# Fitting a nanobody to a YdcF family protein

The surface this nanobody covers, on a YdcF family protein from an Actinomycetes bacterium, is a meeting place of helices, strands and loops. Two arginines sit around the end of one helix, beside a hydrophobic patch of leucine and proline and several exposed backbone groups.

Target sequence: MVDSLGDAAATDDGTIRSPGAVAEPASTGGRARRRIGRALLLGAALVPVYVSVTFWQVWRASQVDARRPSDAIVVLGAAQYDGRPSPVLQARLDTAYALYGRGLAPLVVTTGANQVGDRFTEAESGYEYLLEKGMPASALLAIAVGANTWEELSAVAEQLKARGRSSVVLVSDSYHAYRVDHVADEVGLDGVVVSTPGSAPLSRLIRETAGASVSRFVGYEALSRFG

Starting nanobody: QVQLQESGGGLVEAGGSLRLSCLGSGLTSSTFGMGWFRQAPGKEREFVASIFLSNGSTNYADSVKGRFTISRDNAKNTVYLQMSSLKPEDTAVYYCAGFTPYPNDVWGQGTQVTVSS

Predicted starting complex, target first:
């Protein structure tokens, strides 16, 4: 049997049977549903644009190398092995040493705690490394606190601001620059970032983009709880 | 033994000037800076001025900027706070501190500054 109802919905078209032109109310529900669907698709399409703009911001931050006379040069923590800096930490320390030698700041701050069971913190490993390179102890401060960027910079901010200082040059890898800069702002430091030499791996830029995308809604403090 | 001795406090009229001195004895080679702090009755201790020893870099609290000057005499191990255009709200006990990495900063006993209106 053909469905000859056809169409009670289709009979709204001004046939002879429709002098009581009620077609418009029946068709209105379909248009509202299509508008809601289009709005949802447009909203969903904004997510890739948002993420792409965020990636560009992270990438652009990784390309900037801002050098400014400051109160301190801060070396963000990275791995160490039995008191020896990892290659990443050593690159940061060597960069800080060069900046200190050029007179960018009177103080170099090393940061980072240890893992449970380690004999040395990242901060202590960096401190001893710079002493061995010939820096005077009066130009060094080790802050042996922090397992992540937020905790390290929060501790730096607390100690520097207690002494009336807040301007810093932050030494980190280039892919980190966006997060380091924004965390510094969150904790009340007046920071600029100087990156270690080398190109930023795409995988690291993607990870930083994910963190930055979420941090705009919750802040880097909340993100630090998840690693 | 590290000891900090403040001197130069006293009573002064509003608009006047006063110079505080801080003599540091036994400061270690790891001391990276010195500073002045103050505590008014019923308030927490607040930062006034600091100086870093390696290059003489200084900074000031906003409330004293342009009126107070921190300086040091390397030969005498002495840090000064020159206070000018004093106001009644500058009335406090002024403390000298030596900035050390371990375990805490070193503090002096304090000197009273009283600014009368």
């Amino acid at each position: 049997m053909v469905d000859s109802l056809g169409d009670a919905a289709a009979t709204d078209d001004g046939t002879i049977r429709s002098p009581g032109a009620v077609a418009e109310p029946a068709s209105t529900g379909g248009r509202a549903r299509r508008r809601i669907g289009r709005a949802l698709l447009l909203g969903a399409a904004l997510v890739p644009v948002y993420v792409s703009v965020t990636f560009w911001q992270v990438w652009r931050a990784s390309q900037v190398d801002a050098r400014r006379p400051s109160d301190a040069i801060v070396v963000l923590g990275a791995a160490q092995y039995d008191g020896r800096p990892s290659p990443v930490l050593q690159a940061r320390l060597d960069t800080a040493y060069a900046l200190y030698g050029r007179g960018l700041a009177p103080l170099v701050v090393t940061t980072g705690a240890n893992q449970v069971g380690d004999r040395f913190t990242e901060a202590e490993s960096g401190y001893e490394y710079l002493l061995e390179k010939g820096m005077p102890a009066s130009a060094l401060l080790a802050i042996a606190v922090g397992a992540n960027t937020w905790e390290e910079l929060s501790a730096v901010a607390e100690q520097l601001k207690a002494r009336g200082r807040s301007s810093v040059v932050l030494v980190s890898d280039s892919y980190h620059a966006y997060r380091v800069d924004h965390v510094a702002d969150e904790v009340g430091l007046d920071g600029v970032v100087v990156s270690t030499p080398g190109s930023a791996p795409l995988s690291r830029l993607i990870r930083e983009t994910a963190g930055a995308s979420v941090s705009r809604f919750v802040g880097y403090e909340a993100l630090s709880r998840f690693g | 033994q590290v000891q900090l001795q403040e001197s130069g406090g006293g009573l002064v009229e509003a608009g006047g000037s006063l110079r505080l001195s801080c003599l540091g004895s036994g400061l270690t080679s790891s001391t990276f800076g010195m500073g002045w702090f103050r505590q008014a009755p019923g308030k927490e201790r607040e930062f006034v001025a600091s100086i870093f020893l390696s290059n003489g870099s200084t900074n000031y609290a906003d409330s004293v900027k342009g009126r107070f000057t921190i300086s040091r005499d390397n030969a005498k191990n002495t840090v000064y706070l020159q206070m000018s255009s004093l106001k009644p709200e500058d009335t406090a006990v002024y403390y000298c501190a030596g900035f050390t990495p371990y375990p805490n900063d070193v503090w002096g006993q304090g000197t009273q500054v009283t600014v009368s209106s």

Residues are numbered sequentially along each chain, not by an antibody scheme. Of the nanobody's three binding loops, CDR1 lies against the target's Ser138 and Leu141, CDR2 covers Pro106 and Arg165, and CDR3 meets Arg163. All structures and binding outcomes here are computed, with no experiment behind them.

## Trial 1: Phe52Trp/Phe99Trp/Pro101Met

In CDR2, Phe52 rests against the target's Pro106, Leu107 and Arg165. In CDR3, Phe99 lies on target Arg163, and Pro101 grazes target Leu141. Carrying Phe52Trp/Phe99Trp/Pro101Met, the binder is predicted to bind better than the starting design, and it becomes the best design so far.

Trp52 keeps the old contacts, reaches target Arg163 and hydrogen-bonds to the backbone of target Asp71, which phenylalanine's ring cannot do. Trp99 stays on Arg163, and Met101 finds target Tyr127. Elsewhere, binder Pro103 gains target Ile143, while binder Phe37 loses target Ala162. No single edit can be credited here.

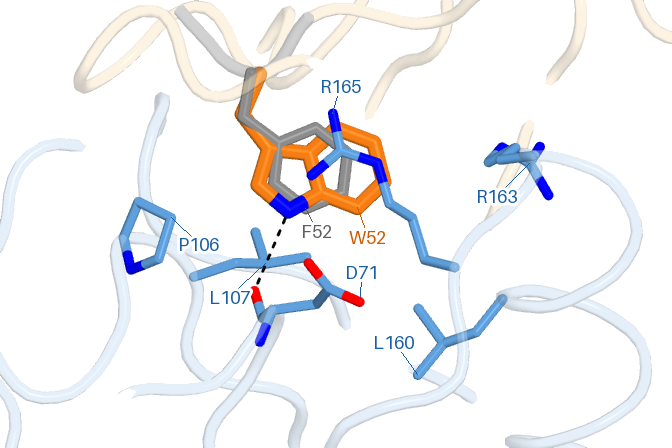
Phe52Trp, with the old side chain in gray, the new one in orange, and target residues including Asp71, Pro106 and Arg163 in blue. The close-ups each come from a single predicted structure, whose polar contacts are dashed; the text follows the consensus of the predictions, so the two can differ.

## Trial 2: Ser50Gln/Trp52Asp/Asn59Gln

These CDR2 residues all touch target Arg165, and they hydrogen-bond to the target backbone at Arg163, Asp71 and Gly164, respectively. With the edits introduced, predicted affinity falls sharply.

The variant has no reliably modelled placement on the target. An aspartate near arginines might look attractive, but losing the large ring while lengthening two polar side chains probably spoils the fit.

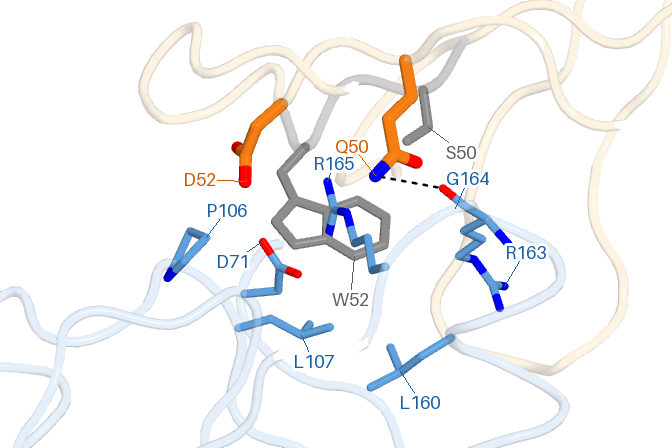
Trp52Asp and Ser50Gln, with target residues including Asp71, Arg163 and Arg165.

## Trial 3: Ser54Ile

Ser54 in CDR2 hydrogen-bonds to the backbone of target Pro106 and touches target Ala139. The Ser54Ile variant's computed binding is about on par with that of the best design so far, and the edit is not kept.

Isoleucine gives up the hydrogen bond and leans on the target's Pro106 and Pro136. The new hydrophobic contact may offset what is lost.

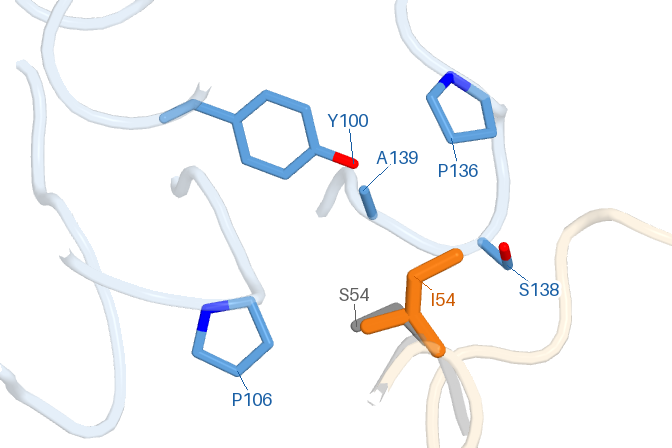
Ser54Ile, with target residues including Pro106, Pro136 and Ala139.

## Trial 4: Ser57Ala

Ser57 in CDR2 hydrogen-bonds to target Arg165 through both its backbone and its side chain. Carrying Ser57Ala, the binder is expected to bind far more weakly than the best design so far.

No dependable complex emerges. Since alanine removes only the hydroxyl, that group's bond to Arg165 is likely an important anchor.

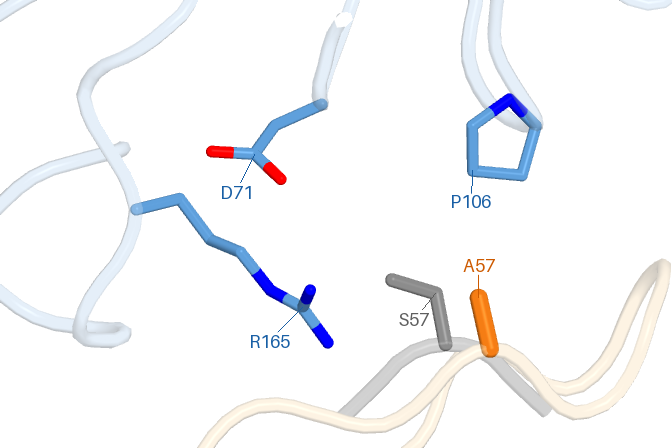
Ser57Ala, with the target's Asp71, Pro106 and Arg165.

## Trial 5: Ser30Gln

Ser30 in CDR1 only brushes the target's Tyr127, Ala137 and Ser138. With Ser30Gln introduced, predicted affinity rises, and the edit is carried forward.

Glutamine makes just glancing contact with Tyr127 and Ala137, so the contacts do not explain the gain.

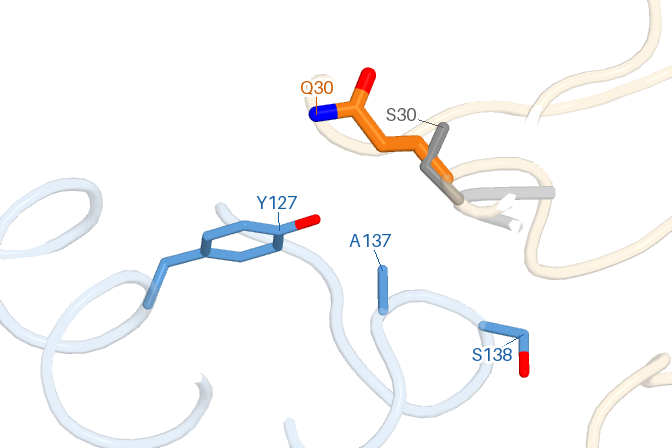
Ser30Gln, with the target's Tyr127, Ala137 and Ser138.

## Trial 6: Ser50Gly/Ser54Gly/Thr58Val

In CDR2, Ser50 hydrogen-bonds to target Arg165 and the backbone of target Arg163. Ser54 bonds to the backbone of target Pro106, and Thr58 skims Arg165. This variant's modelled binding is weaker than that of the best design so far.

The glycines lose the serines' hydrogen bonds, and Val58 stays peripheral. Binder Asn59 picks up bonds to Arg165 and the Arg163 backbone, apparently without making up the difference. Glycine may also loosen the loop, though the edits' effects cannot be separated.

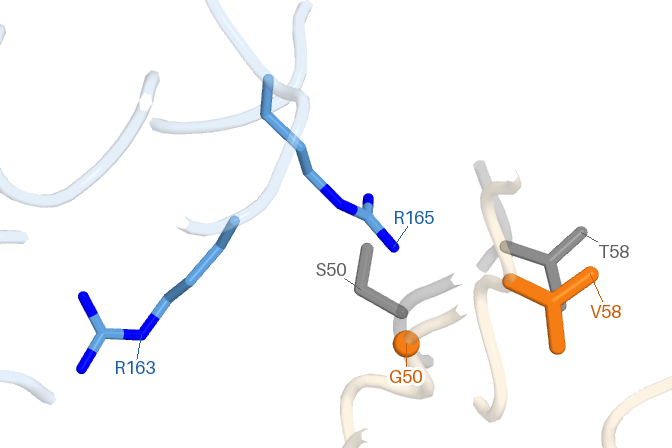
Ser50Gly and Thr58Val, with the target's Arg163 and Arg165.

## Trial 7: Tyr102Arg

Tyr102 in CDR3 lies against Glu124, on a target helix, and hydrogen-bonds to it. Carrying Tyr102Arg, the binder is greatly impaired in predicted binding.

Arginine still touches Glu124 and even forms a salt bridge. Pairing charges means stripping water from both, however, and a flexible arginine may replace a rigid aromatic ring poorly.

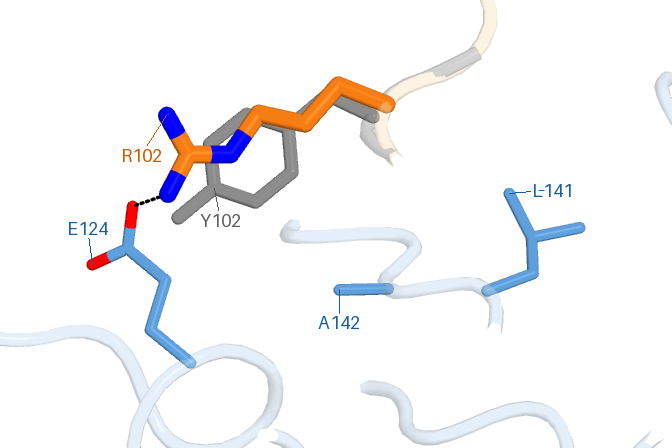
Tyr102Arg, with the target's Glu124, Leu141 and Ala142.

## Trial 8: Gln30Ser/Trp99Tyr/Pro103Gly

The binder's Gln30 sits at the rim of the interface, Trp99 covers target Arg163, and Pro103 in CDR3 nestles against the target's Leu141, Ile143 and Gln159. With all three replaced, computed affinity drops far below that of the best design so far.

Ser30 regains its faint contacts, Tyr99 remains on Arg163, and the Gly103 backbone hydrogen-bonds to that arginine. Undoing the helpful Ser30Gln plausibly contributes, but this trial alone cannot apportion the loss.

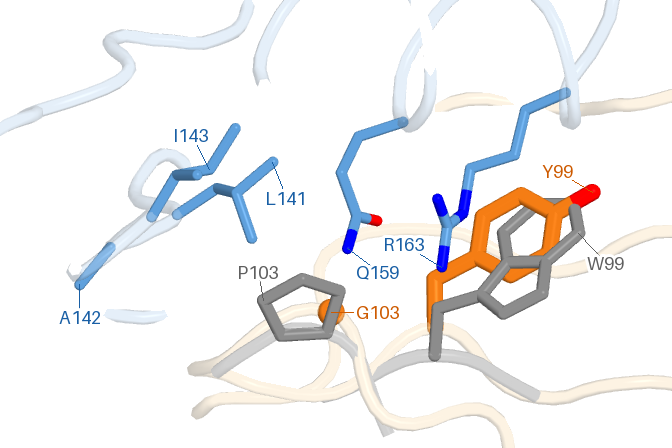
Pro103Gly and Trp99Tyr, with target residues including Leu141, Gln159 and Arg163.

## Trial 9: Ser54Val

The binder still has Ser54, bonded to the backbone of target Pro106 and touching target Ala139. The Ser54Val variant is predicted to bind more weakly than the best design so far.

Valine touches Pro106 without a hydrogen bond, and binder Trp52 loses its contact with target Leu160. Unlike isoleucine, valine does not pick up target Pro136, so it may disturb the loop without compensation.

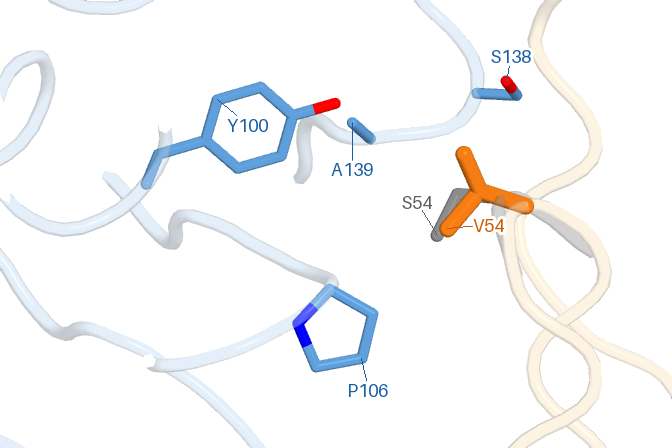
Ser54Val, with target residues including Pro106, Ser138 and Ala139.

## Trial 10: Pro103Leu

The compact ring of binder Pro103 meets the target's Leu141, Ile143 and Gln159. Carrying Pro103Leu, the binder is modelled as binding much less well.

Leucine keeps Leu141 and Gln159 but loses Ile143. That change alone hardly explains so large a drop, and the bulkier side chain may keep CDR3 from settling against the target.

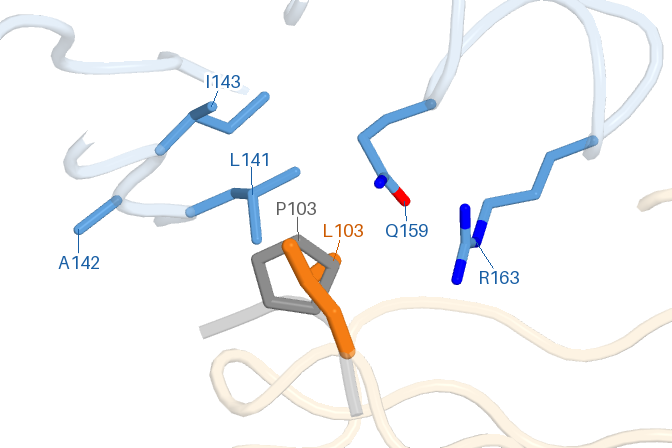
Pro103Leu, with target residues including Leu141, Ile143 and Gln159.

## Trial 11: Trp99Phe

Binder Trp99 lies on target Arg163, and this edit restores the starting residue. With Trp99Phe introduced, predicted affinity falls steeply.

Phenylalanine still meets Arg163, but other contacts shift. Binder Trp52 loses target Leu160, and binder Pro103 loses target Leu141 and Gln159, while binder Tyr102 gains Gln159. Tryptophan's larger ring seems to support the surrounding interface.

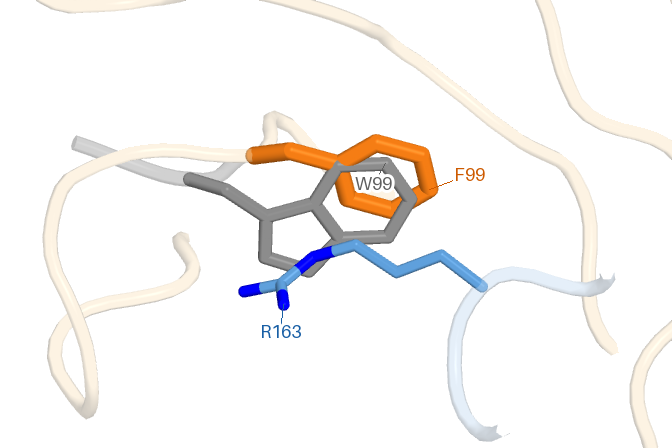
Trp99Phe, with the target's Arg163.

## Trial 12: Ser50Leu

Binder Ser50 hydrogen-bonds to the target's Arg165 and the backbone of Arg163. The Ser50Leu variant's computed binding is far weaker than that of the best design so far.

How this variant would sit on the target is uncertain. Leucine lacks a hydroxyl and is probably too large for this polar spot, consistent with the result for the variant containing Gln50.

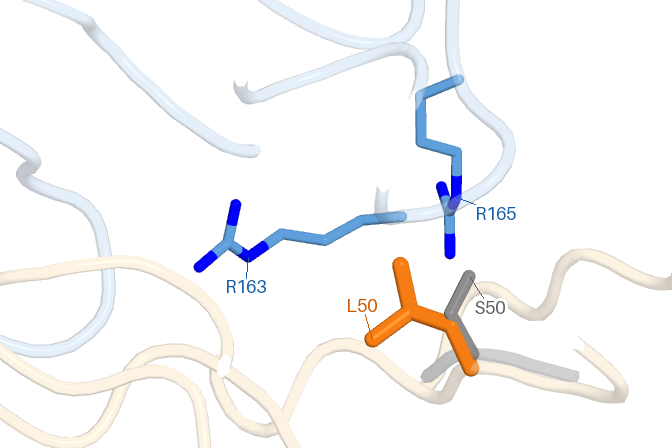
Ser50Leu, overlaid on the earlier design's pose, with the target's Arg163 and Arg165.

## Trial 13: Pro103Gly

This edit removes the binder's proline ring from its place against target Leu141, Ile143 and Gln159. Carrying Pro103Gly alone, the binder improves in predicted binding and becomes the best design so far.

Glycine trades that packing for a backbone hydrogen bond to target Arg163, perhaps because a small, flexible residue lets the loop approach. The same edit was present in trial 8, so that loss likely came from its companions or from the combination.

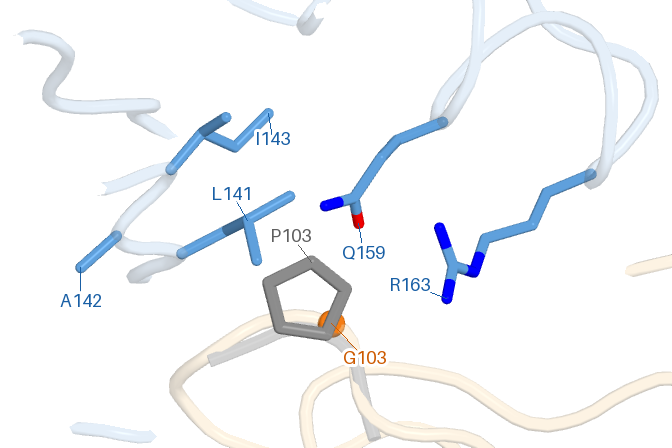
Pro103Gly, with target residues including Ile143, Gln159 and Arg163.

## Trial 14: Phe32Arg

Phe32 in CDR1 is tucked among the target's Leu107, Ser138, Leu141 and Arg163. With Phe32Arg introduced, expected affinity drops sharply.

There is no trustworthy bound structure to inspect. The edit presumably puts a positive charge into a largely hydrophobic site, next to the already positive Arg163.

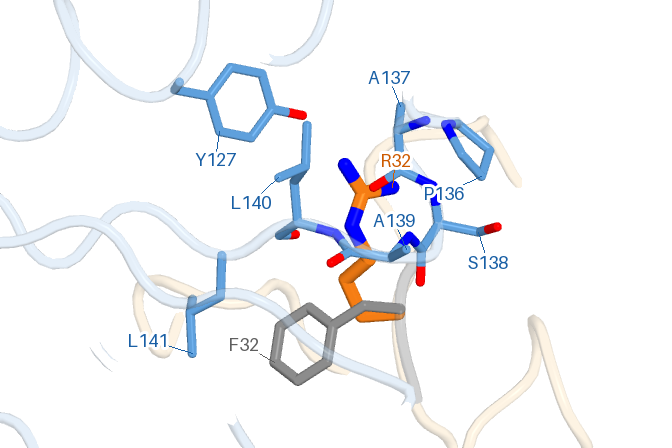
Phe32Arg, overlaid on the earlier design's pose, with target residues including Tyr127, Ser138 and Leu141.

## Trial 15: Ser54Thr

Threonine adds a methyl group to binder Ser54, which bonds to the backbone of target Pro106 and touches target Ala139. The variant's predicted binding is weaker than that of the best design so far, so serine stays.

Both contacts survive, but binder Trp52 loses target Leu160, as it did with valine. A subtle shift in CDR2 may be responsible, since keeping the hydrogen bond is evidently not enough.

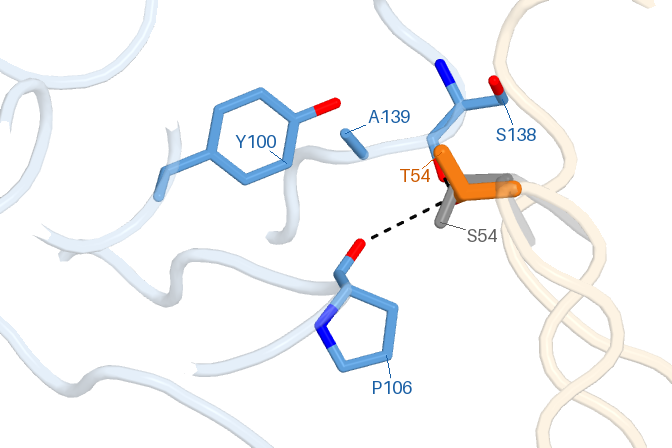
Ser54Thr, with target residues including Pro106, Ser138 and Ala139.

## The resulting design

The best design overall carries Ser30Gln/Phe52Trp/Phe99Trp/Pro101Met/Pro103Gly. It is predicted to bind far better than the starting nanobody, and its interface is modelled with confidence.

Final sequence: QVQLQESGGGLVEAGGSLRLSCLGSGLTSQTFGMGWFRQAPGKEREFVASIWLSNGSTNYADSVKGRFTISRDNAKNTVYLQMSSLKPEDTAVYYCAGWTMYGNDVWGQGTQVTVSS

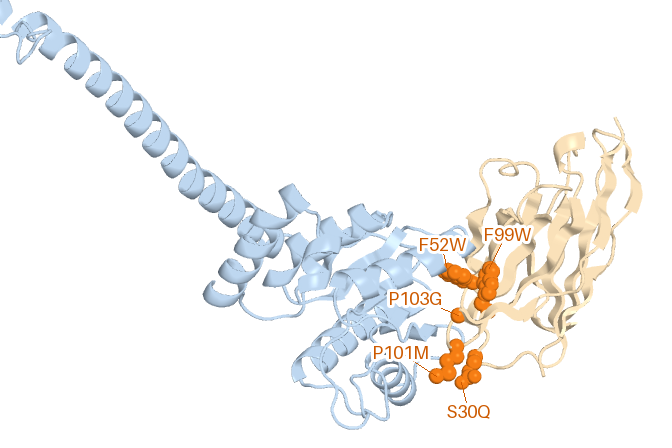
The final complex, with the target in pale blue, the binder in pale orange and the changed side chains as orange spheres.

## What this target wants

The predictions favor a binder that surrounds the target's Arg163 and Arg165. Around Arg163, they favor aromatic side chains: the binder's Phe32, Trp52 and Trp99, with tryptophan strongly preferred to phenylalanine at 99. Binder Gly103 adds a backbone hydrogen bond, and the unedited Asp105 supplies a salt bridge. At Arg165, they favor the small hydroxyl side chains of binder Ser50 and Ser57.

Toward the edges, the favored binder has Tyr102 against target Glu124 and Ser54 by target Pro106, where only isoleucine did about as well. Its Gln30 helps for unclear reasons, and its Met101 reaches target Tyr127 but was never tested alone.

On the binder, the predictions argue against bulky side chains at 50 and 103, removing the hydroxyl at 57, valine or threonine at 54, and arginine in place of the rings at 32 and 102, even where a salt bridge is on offer.